A minibinder against the mRNA interferase MazF

An arginine on a strand of MazF, an RNA-cleaving toxin from Bacillota, offers a binder two kinds of chemistry: a hydrocarbon stem to pack against and a charged tip to pair with. A 63-residue minibinder lays its second helix against this arginine and the hydrophobic residues nearby, while the preceding loop meets an exposed stretch of target backbone. All structures and effects on binding described here are computed predictions rather than measurements.

Target sequence: MKENWVYRRGDLYLANLGVPVGSKQGGVRPVVVLQNDVGNYYAPTITIAPLTSKIEKKRKQPTHFFLRKAKGLAKPSMVLAEQLDTCDKICVIRYLGRVSKGQMRGIDEAVRIQLGYYIPEQAEKKRQGKYRKDGEEGDG

Starting binder: RSELEERFGFDDDNLKTFVRAVRREKGQDLTVSQLVTEILQALKRPNTPENRAVLAEGIRRVQ

Predicted complex (target, then binder):
Amino acid sequence: MKENWVYRRGDLYLANLGVPVGSKQGGVRPVVVLQNDVGNYYAPTITIAPLTSKIEKKRKQPTHFFLRKAKGLAKPSMVLAEQLDTCDKICVIRYLGRVSKGQMRGIDEAVRIQLGYYIPEQAEKKRQGKYRKDGEEGDG
Amino acid sequence: RSELEERFGFDDDNLKTFVRAVRREKGQDLTVSQLVTEILQALKRPNTPENRAVLAEGIRRVQ
């Protein structure tokens, strides 16, 4: 009998995304789980973002997050939040590892930017300085 | 675009990640032939001489 395996936000899997269409990432590649953990338990699908090791052309876009290293990845990789997608759990091939909590916060930032919930990086730097908010860590 | 990518949908970097994941789970001393078998099973692809040859060549490239 299949175990009660639960996907969790920040998990890395190898998944088959199918035939690529245009600029969309496809094929068998690492993905990071973005879906809330209630959905991860109950739904037949997961929300994911693909990873690419072709990182030179991707670094400067605010919807990208650079993963210098993560357990289970052979090379430094970029998370492409602008290409988030729904993947059926049957397309998941193999568990790879997890990103760190700090890495997940950066991925979440890229996702918020992609979905229009967040002020672009330039406006944030102007308002708050480069790397912190005093006393507001829990909301951001 | 390589024959590996056309047939199986992954490039050399992603094949390397796959190989490392299989070895972590099943053993570091797996042969190329054993890795091919594991990958074809995981992808639910036929174990044909043609599929095996493409994967074996890719695995040799990334090792």
């Amino acid at each position: 009998m299949k175990e009660n395996w639960v996907y969790r936000r920040g998990d890395l899997y190898l998944a088959n995304l199918g035939v690529p269409v245009g600029s969309k990432q496809g094929g068998v590649r690492p993905v990071v789980v973005l879906q809330n953990d209630v959905g991860n338990y109950y739904a037949p699908t997961i929300t994911i973002a693909p990873l690419t090791s072709k990182i030179e052309k991707k670094r400067k876009q605010p919807t990208h997050f650079f993963l210098r290293k993560a357990k289970g990845l052979a090379k430094p990789s970029m998370v492409l939040a602008e290409q988030l997608d729904t993947c059926d759990k049957i397309c998941v091939i193999r568990y790879l590892g997890r990103v760190s909590k700090g890495q997940m916060r950066g991925i979440d930032e890229a996702v918020r930017i992609q979905l229009g919930y967040y002020i672009p990086e330039q406006a944030e730097k102007k308002r708050q300085g480069k790397y912190r908010k005093d006393g507001e860590e829990g909301d951001g | 675009r390589s024959e590996l990518e056309e047939r199986f949908g992954f490039d050399d970097d992603n094949l390397k990640t796959f190989v490392r994941a299989v070895r972590r789970e099943k053993g570091q001393d797996l042969t190329v032939s054993q890795l091919v078998t594991e990958i074809l099973q995981a992808l639910k692809r036929p174990n044909t001489p043609e599929n095996r040859a493409v994967l074996a060549e890719g695995i040799r490239r990334v090792q």

Each step makes substitutions in the current lead, the best binder so far, and is judged against it.

The first step is D13E, in the second helix. Binder Asp13 hydrogen-bonds to target Ser53 and forms a salt bridge with target Lys75, resting against both. The modelled interface after D13E is far less stable, and no reliable bound arrangement emerges. Glutamate keeps the charge but adds a methylene group, so reach probably matters here.

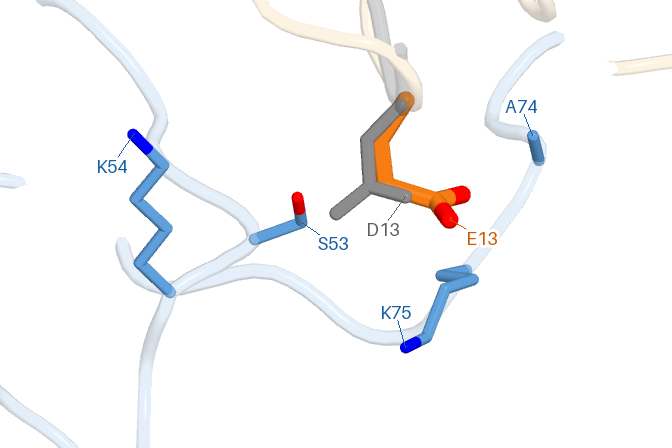
D13E, with the old side chain in gray, the new one in orange, and target Ser53, Lys54, Ala74 and Lys75 in blue. Throughout, dashed lines are the polar contacts of just the one model drawn; the text goes by what most predictions agree on, which may be fewer bonds.

V22A and E25Q alter two binder residues at the target's arginine, Arg94: Val22 packs against it and Glu25 pairs with its charge. Following these substitutions, the complex shows greatly impaired predicted binding. The binder cannot be placed with confidence. Lost packing, lost charge or both may be responsible.

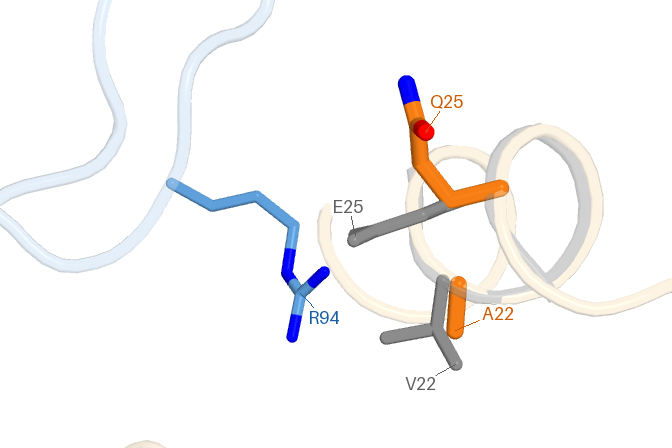
V22A and E25Q beside target Arg94, with the variant laid onto the earlier design's pose.

E6R and K16A come next. Binder Glu6, in the first helix, has no steady contact with MazF, while Lys16 lies against target Ala74. The predicted outcome, relative to the current lead, is a gain, and both substitutions are carried forward. Arg6 also lacks a steady partner and Ala16 only grazes Ala74, but binder Thr17 now meets target Leu73. Removing the lysine may let the helix settle better, although the two substitutions are not tested apart.

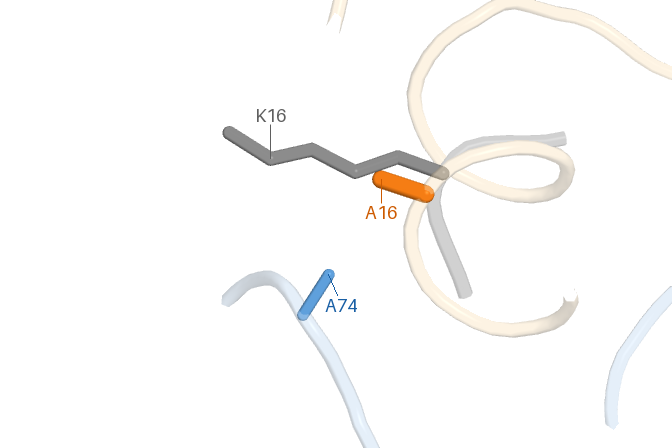
K16A beside target Ala74.

G9L and D13T change a loop glycine, whose backbone hydrogen-bonds to that of target Val28, and the aspartate at target Ser53 and Lys75. This variant is predicted to leave the binder much less able to bind. Its position on MazF is uncertain. Threonine may be a poor stand-in for the carboxylate, and leucine may strain the loop.

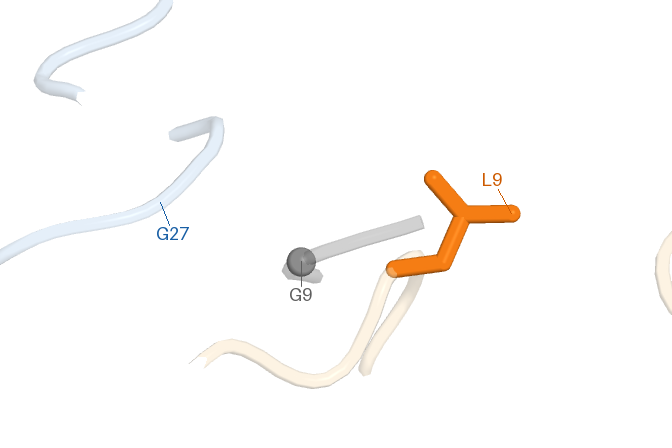
G9L near target Gly27, superimposed on the earlier design's pose.

G9K and D11Q replace the same glycine and binder Asp11, which forms a salt bridge with target Lys54. The computed call is a large loss. Lys9 keeps the backbone hydrogen bond, but Gln11 merely brushes target Arg29, Ser53 and Lys54. Binder Phe18 gains contact with target Arg94, while Thr17 loses target Leu73. Removing an acid and adding a base plausibly suits this positively charged patch poorly.

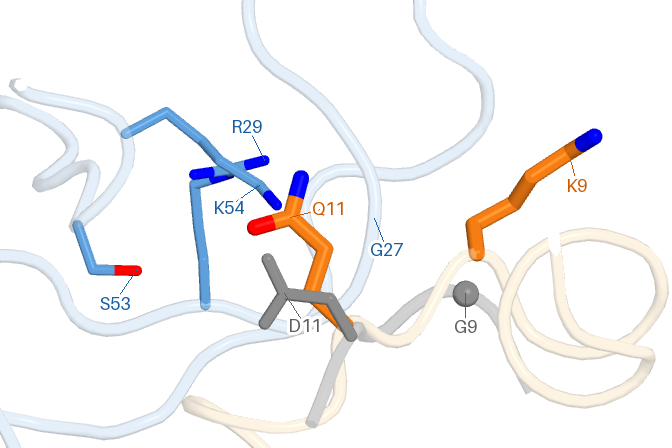
G9K and D11Q with target Gly27, Arg29, Ser53 and Lys54.

F10A and N14H both concern target Val28. Binder Phe10 packs against it, while Asn14 hydrogen-bonds to its backbone and leans on target Arg29. The interface after these substitutions is expected to be far less stable, and the model settles on no dependable pose. Alanine may be too small to cover the valine, and histidine may not reproduce the amide's hydrogen bond.

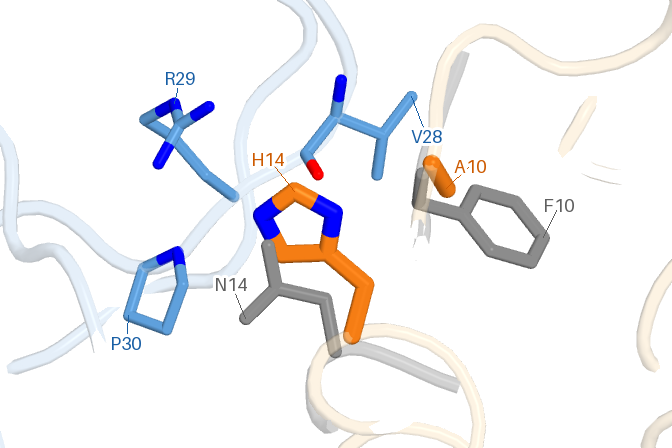
F10A and N14H with target Val28, Arg29 and Pro30, shown in the earlier design's pose.

F10H and D11S change the loop residues that meet target Val28 and Lys54, respectively. Following this pair, predicted binding is severely impaired, and the new contacts cannot be trusted. Serine cannot form a salt bridge, and histidine is more polar than phenylalanine; either difference could account for the result.

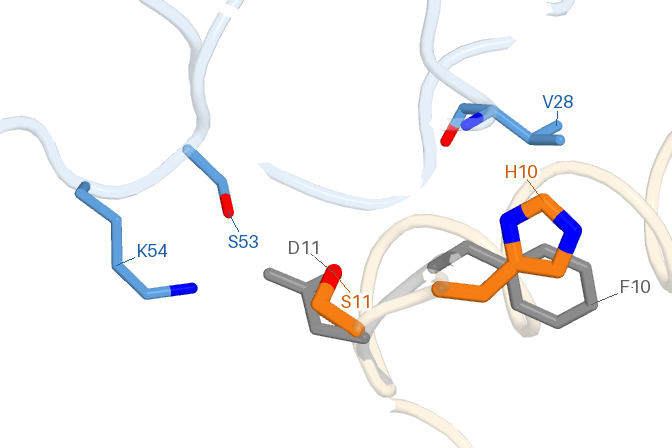
F10H and D11S with target Val28, Ser53 and Lys54, overlaid on the earlier design's pose.

F18L and R20W lie in the second helix, where Phe18 covers target Leu14 and Ile93, and Arg20 rests on target Ala74. Against the current lead, the computed outcome is a large loss, with no well-defined complex. Leucine may underfill the space of the aromatic ring, or tryptophan may crowd the target loop.

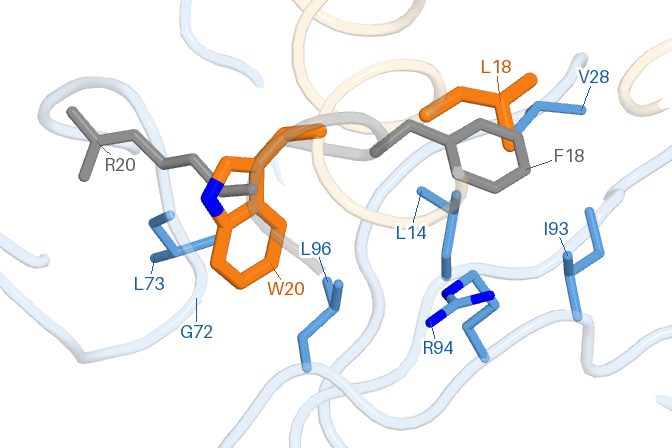
F18L and R20W with target residues including Leu14, Leu73, Ile93 and Arg94.

F18L is then paired with A21I, changing the ring over target Leu14 and Ile93 together with the alanine against target Arg94. The variant is expected to be far less able to bind, and it finds no convincing placement. The recurrence of F18L casts suspicion on leucine, but it is never tested alone, and isoleucine could be too bulky at position 21.

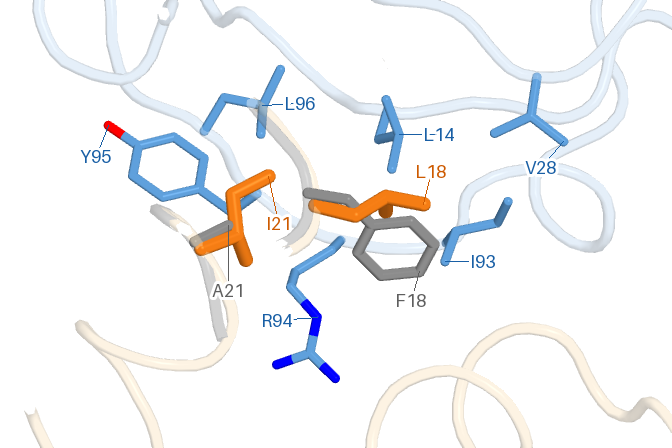
F18L and A21I near target Leu14, Ile93, Arg94 and Leu96, laid onto the earlier design's pose.

T17F and R20I both face target Ala74. Binder Thr17 hydrogen-bonds to its backbone and packs against target Leu73 and Leu96, while Arg20 lies alongside the alanine. The predicted call is a large loss, with the binding geometry unresolved. Phenylalanine removes the hydroxyl and adds considerable bulk, a likely cause, though the branched isoleucine may contribute.

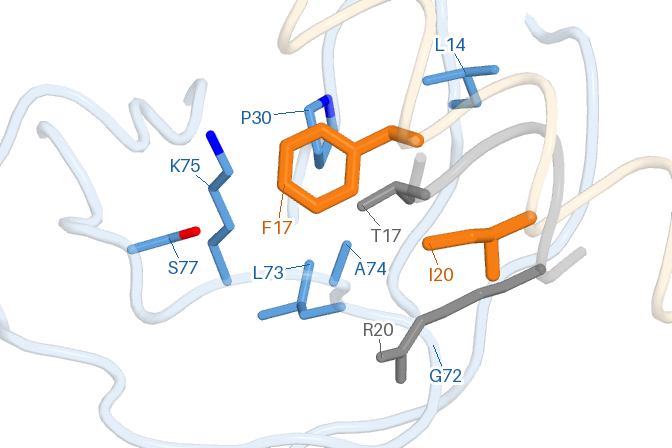
T17F and R20I near target Leu14, Pro30, Leu73 and Ala74.

N14Y and T17L replace the binder side chains that hydrogen-bond to the backbone of target Val28 and Ala74. The resulting interface is modelled as far less stable, and no pose is credible. Backbone groups have little freedom to move, so they probably need short polar partners at just the right distance.

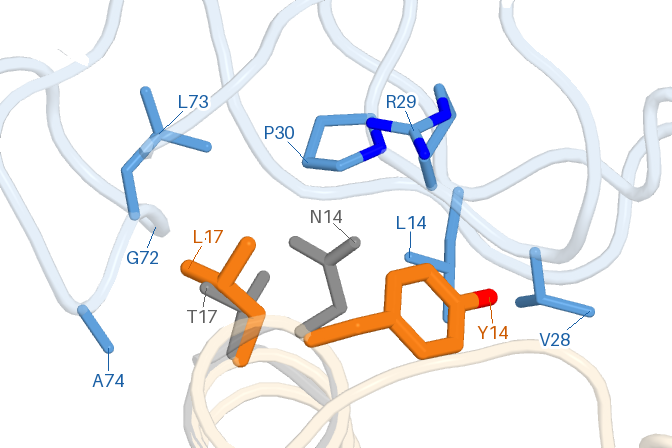
N14Y and T17L near target Val28, Arg29, Leu73 and Ala74, shown in the earlier design's pose.

A16E and T17Y change neighbours on the binder: an alanine that skims target Ala74 and the threonine bonded to that residue's backbone. Following these substitutions, the complex shows sharply impaired predicted binding and has no reliable geometry. Every replacement tried for Thr17 is larger and accompanies a loss, which suggests a tight fit, although each comes with a second substitution.

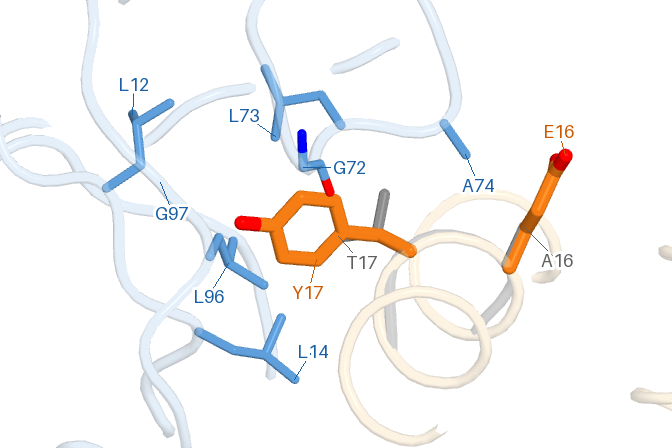
A16E and T17Y near target Leu73, Ala74 and Leu96, superimposed on the earlier design's pose.

R20L and A42G alter the arginine on target Ala74 and a third-helix alanine in faint contact with target Ile93 and Arg94. The predicted outcome against the current lead is a gain, and both are kept. Leu20 still packs against Ala74, and Gly42 just grazes Ile93. Binder Phe18 gains target Arg94 and binder Leu43 gains target Val28, while Asp13 loses its salt bridge to target Lys75. The binder may be shifting toward closer nonpolar packing, through either substitution or both.

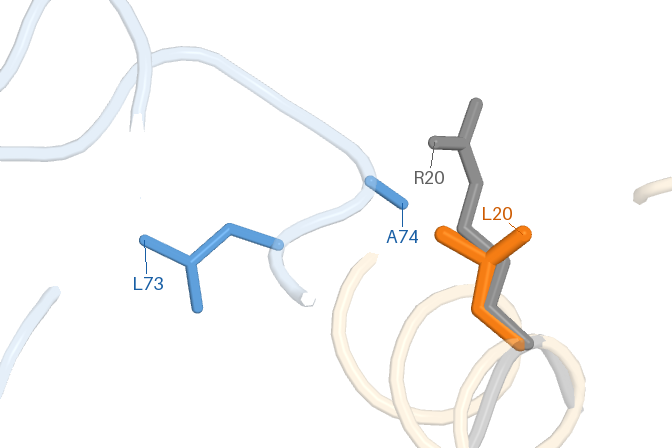
R20L beside target Leu73 and Ala74.

F10I alone replaces the aromatic ring lying on target Val28. The variant is predicted to leave the binder better able to bind, and it becomes the current lead. Ile10 packs against the same valine, so the contacts do not explain the difference. A compact, branched side chain may simply fit more comfortably.

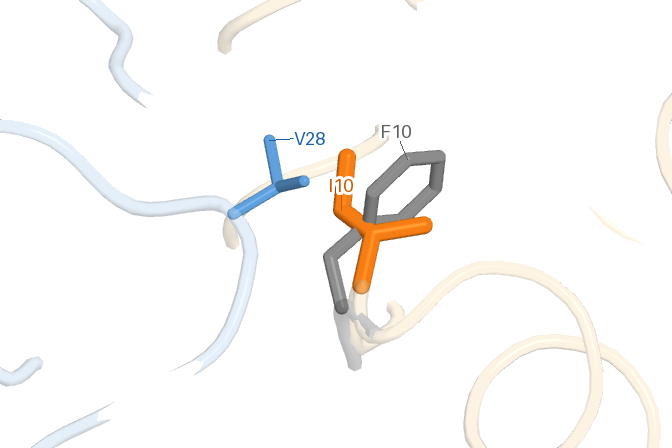
F10I beside target Val28.

D13L and F18E change the aspartate at target Ser53 and Lys75 and the ring on target Leu14, Ile93 and Arg94. The computed call is a large loss, and the binder has no assured position. Leucine cannot supply the side-chain hydrogen bond, and glutamate would bring charge onto a hydrophobic patch; both are plausible costs.

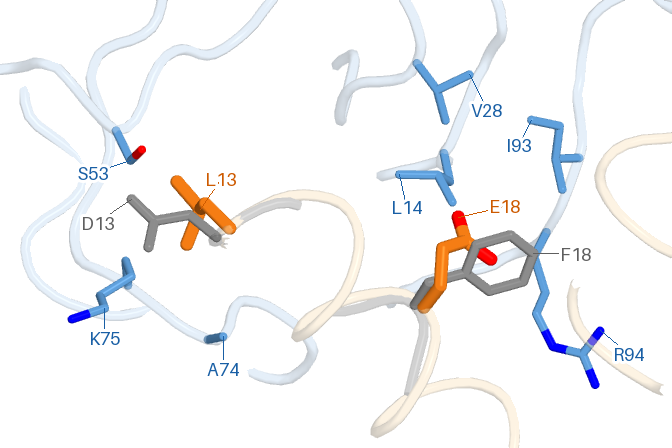
D13L and F18E near target Leu14, Ser53, Lys75 and Ile93, overlaid on the earlier design's pose.

F18Y adds a hydroxyl to the ring that covers target Leu14, Ile93 and Arg94. The interface after F18Y is predicted to be about as stable as before, and the current lead keeps Phe18. Tyr18 meets the same residues, suggesting that the ring does the work and the hydroxyl is tolerated.

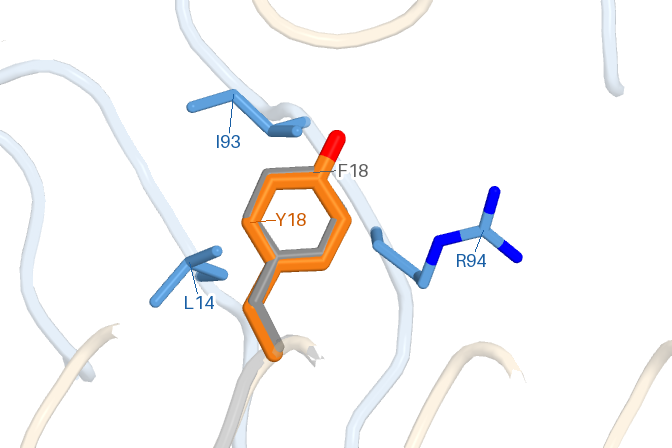
F18Y with target Leu14, Ile93 and Arg94.

The best design in the series carries E6R, F10I, K16A, R20L and A42G. Its interface is modelled with confidence, and its predicted binding is far better than that of the starting binder.

Final binder: RSELERRFGIDDDNLATFVLAVRREKGQDLTVSQLVTEILQGLKRPNTPENRAVLAEGIRRVQ

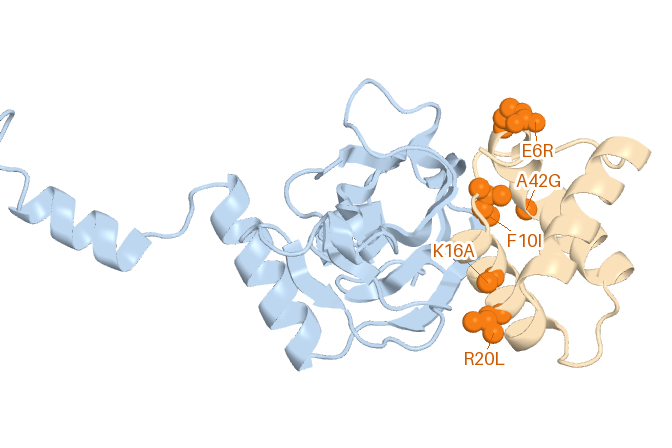
The final complex, with MazF in pale blue, the binder in pale orange, and side chains that differ from the start as orange spheres.

The predictions favor a binder that surrounds hydrophobic packing with precisely placed polar groups. Position 18 suits phenylalanine or tyrosine over target Leu14, Ile93 and Arg94, and position 10 does better with isoleucine than phenylalanine against target Val28. Alanine at 16 and leucine at 20 suit the side facing target Ala74, though neither is tested alone. Binder Ala21, Val22 and Glu25 give target Arg94 small nonpolar neighbours and an opposite charge.

The favored polar residues include binder Asp11 for target Lys54 and Asp13 for target Ser53, along with Gly9, Asn14, Thr17, Arg24 and Lys44, which hydrogen-bond to the target's backbone. The clearest change to avoid is lengthening Asp13 to glutamate. On the less direct evidence of paired substitutions, the predictions also disfavor neutralizing Asp11 or Glu25, enlarging Gly9, Asn14, Thr17 or Ala21, and giving up the aromatic ring at position 18.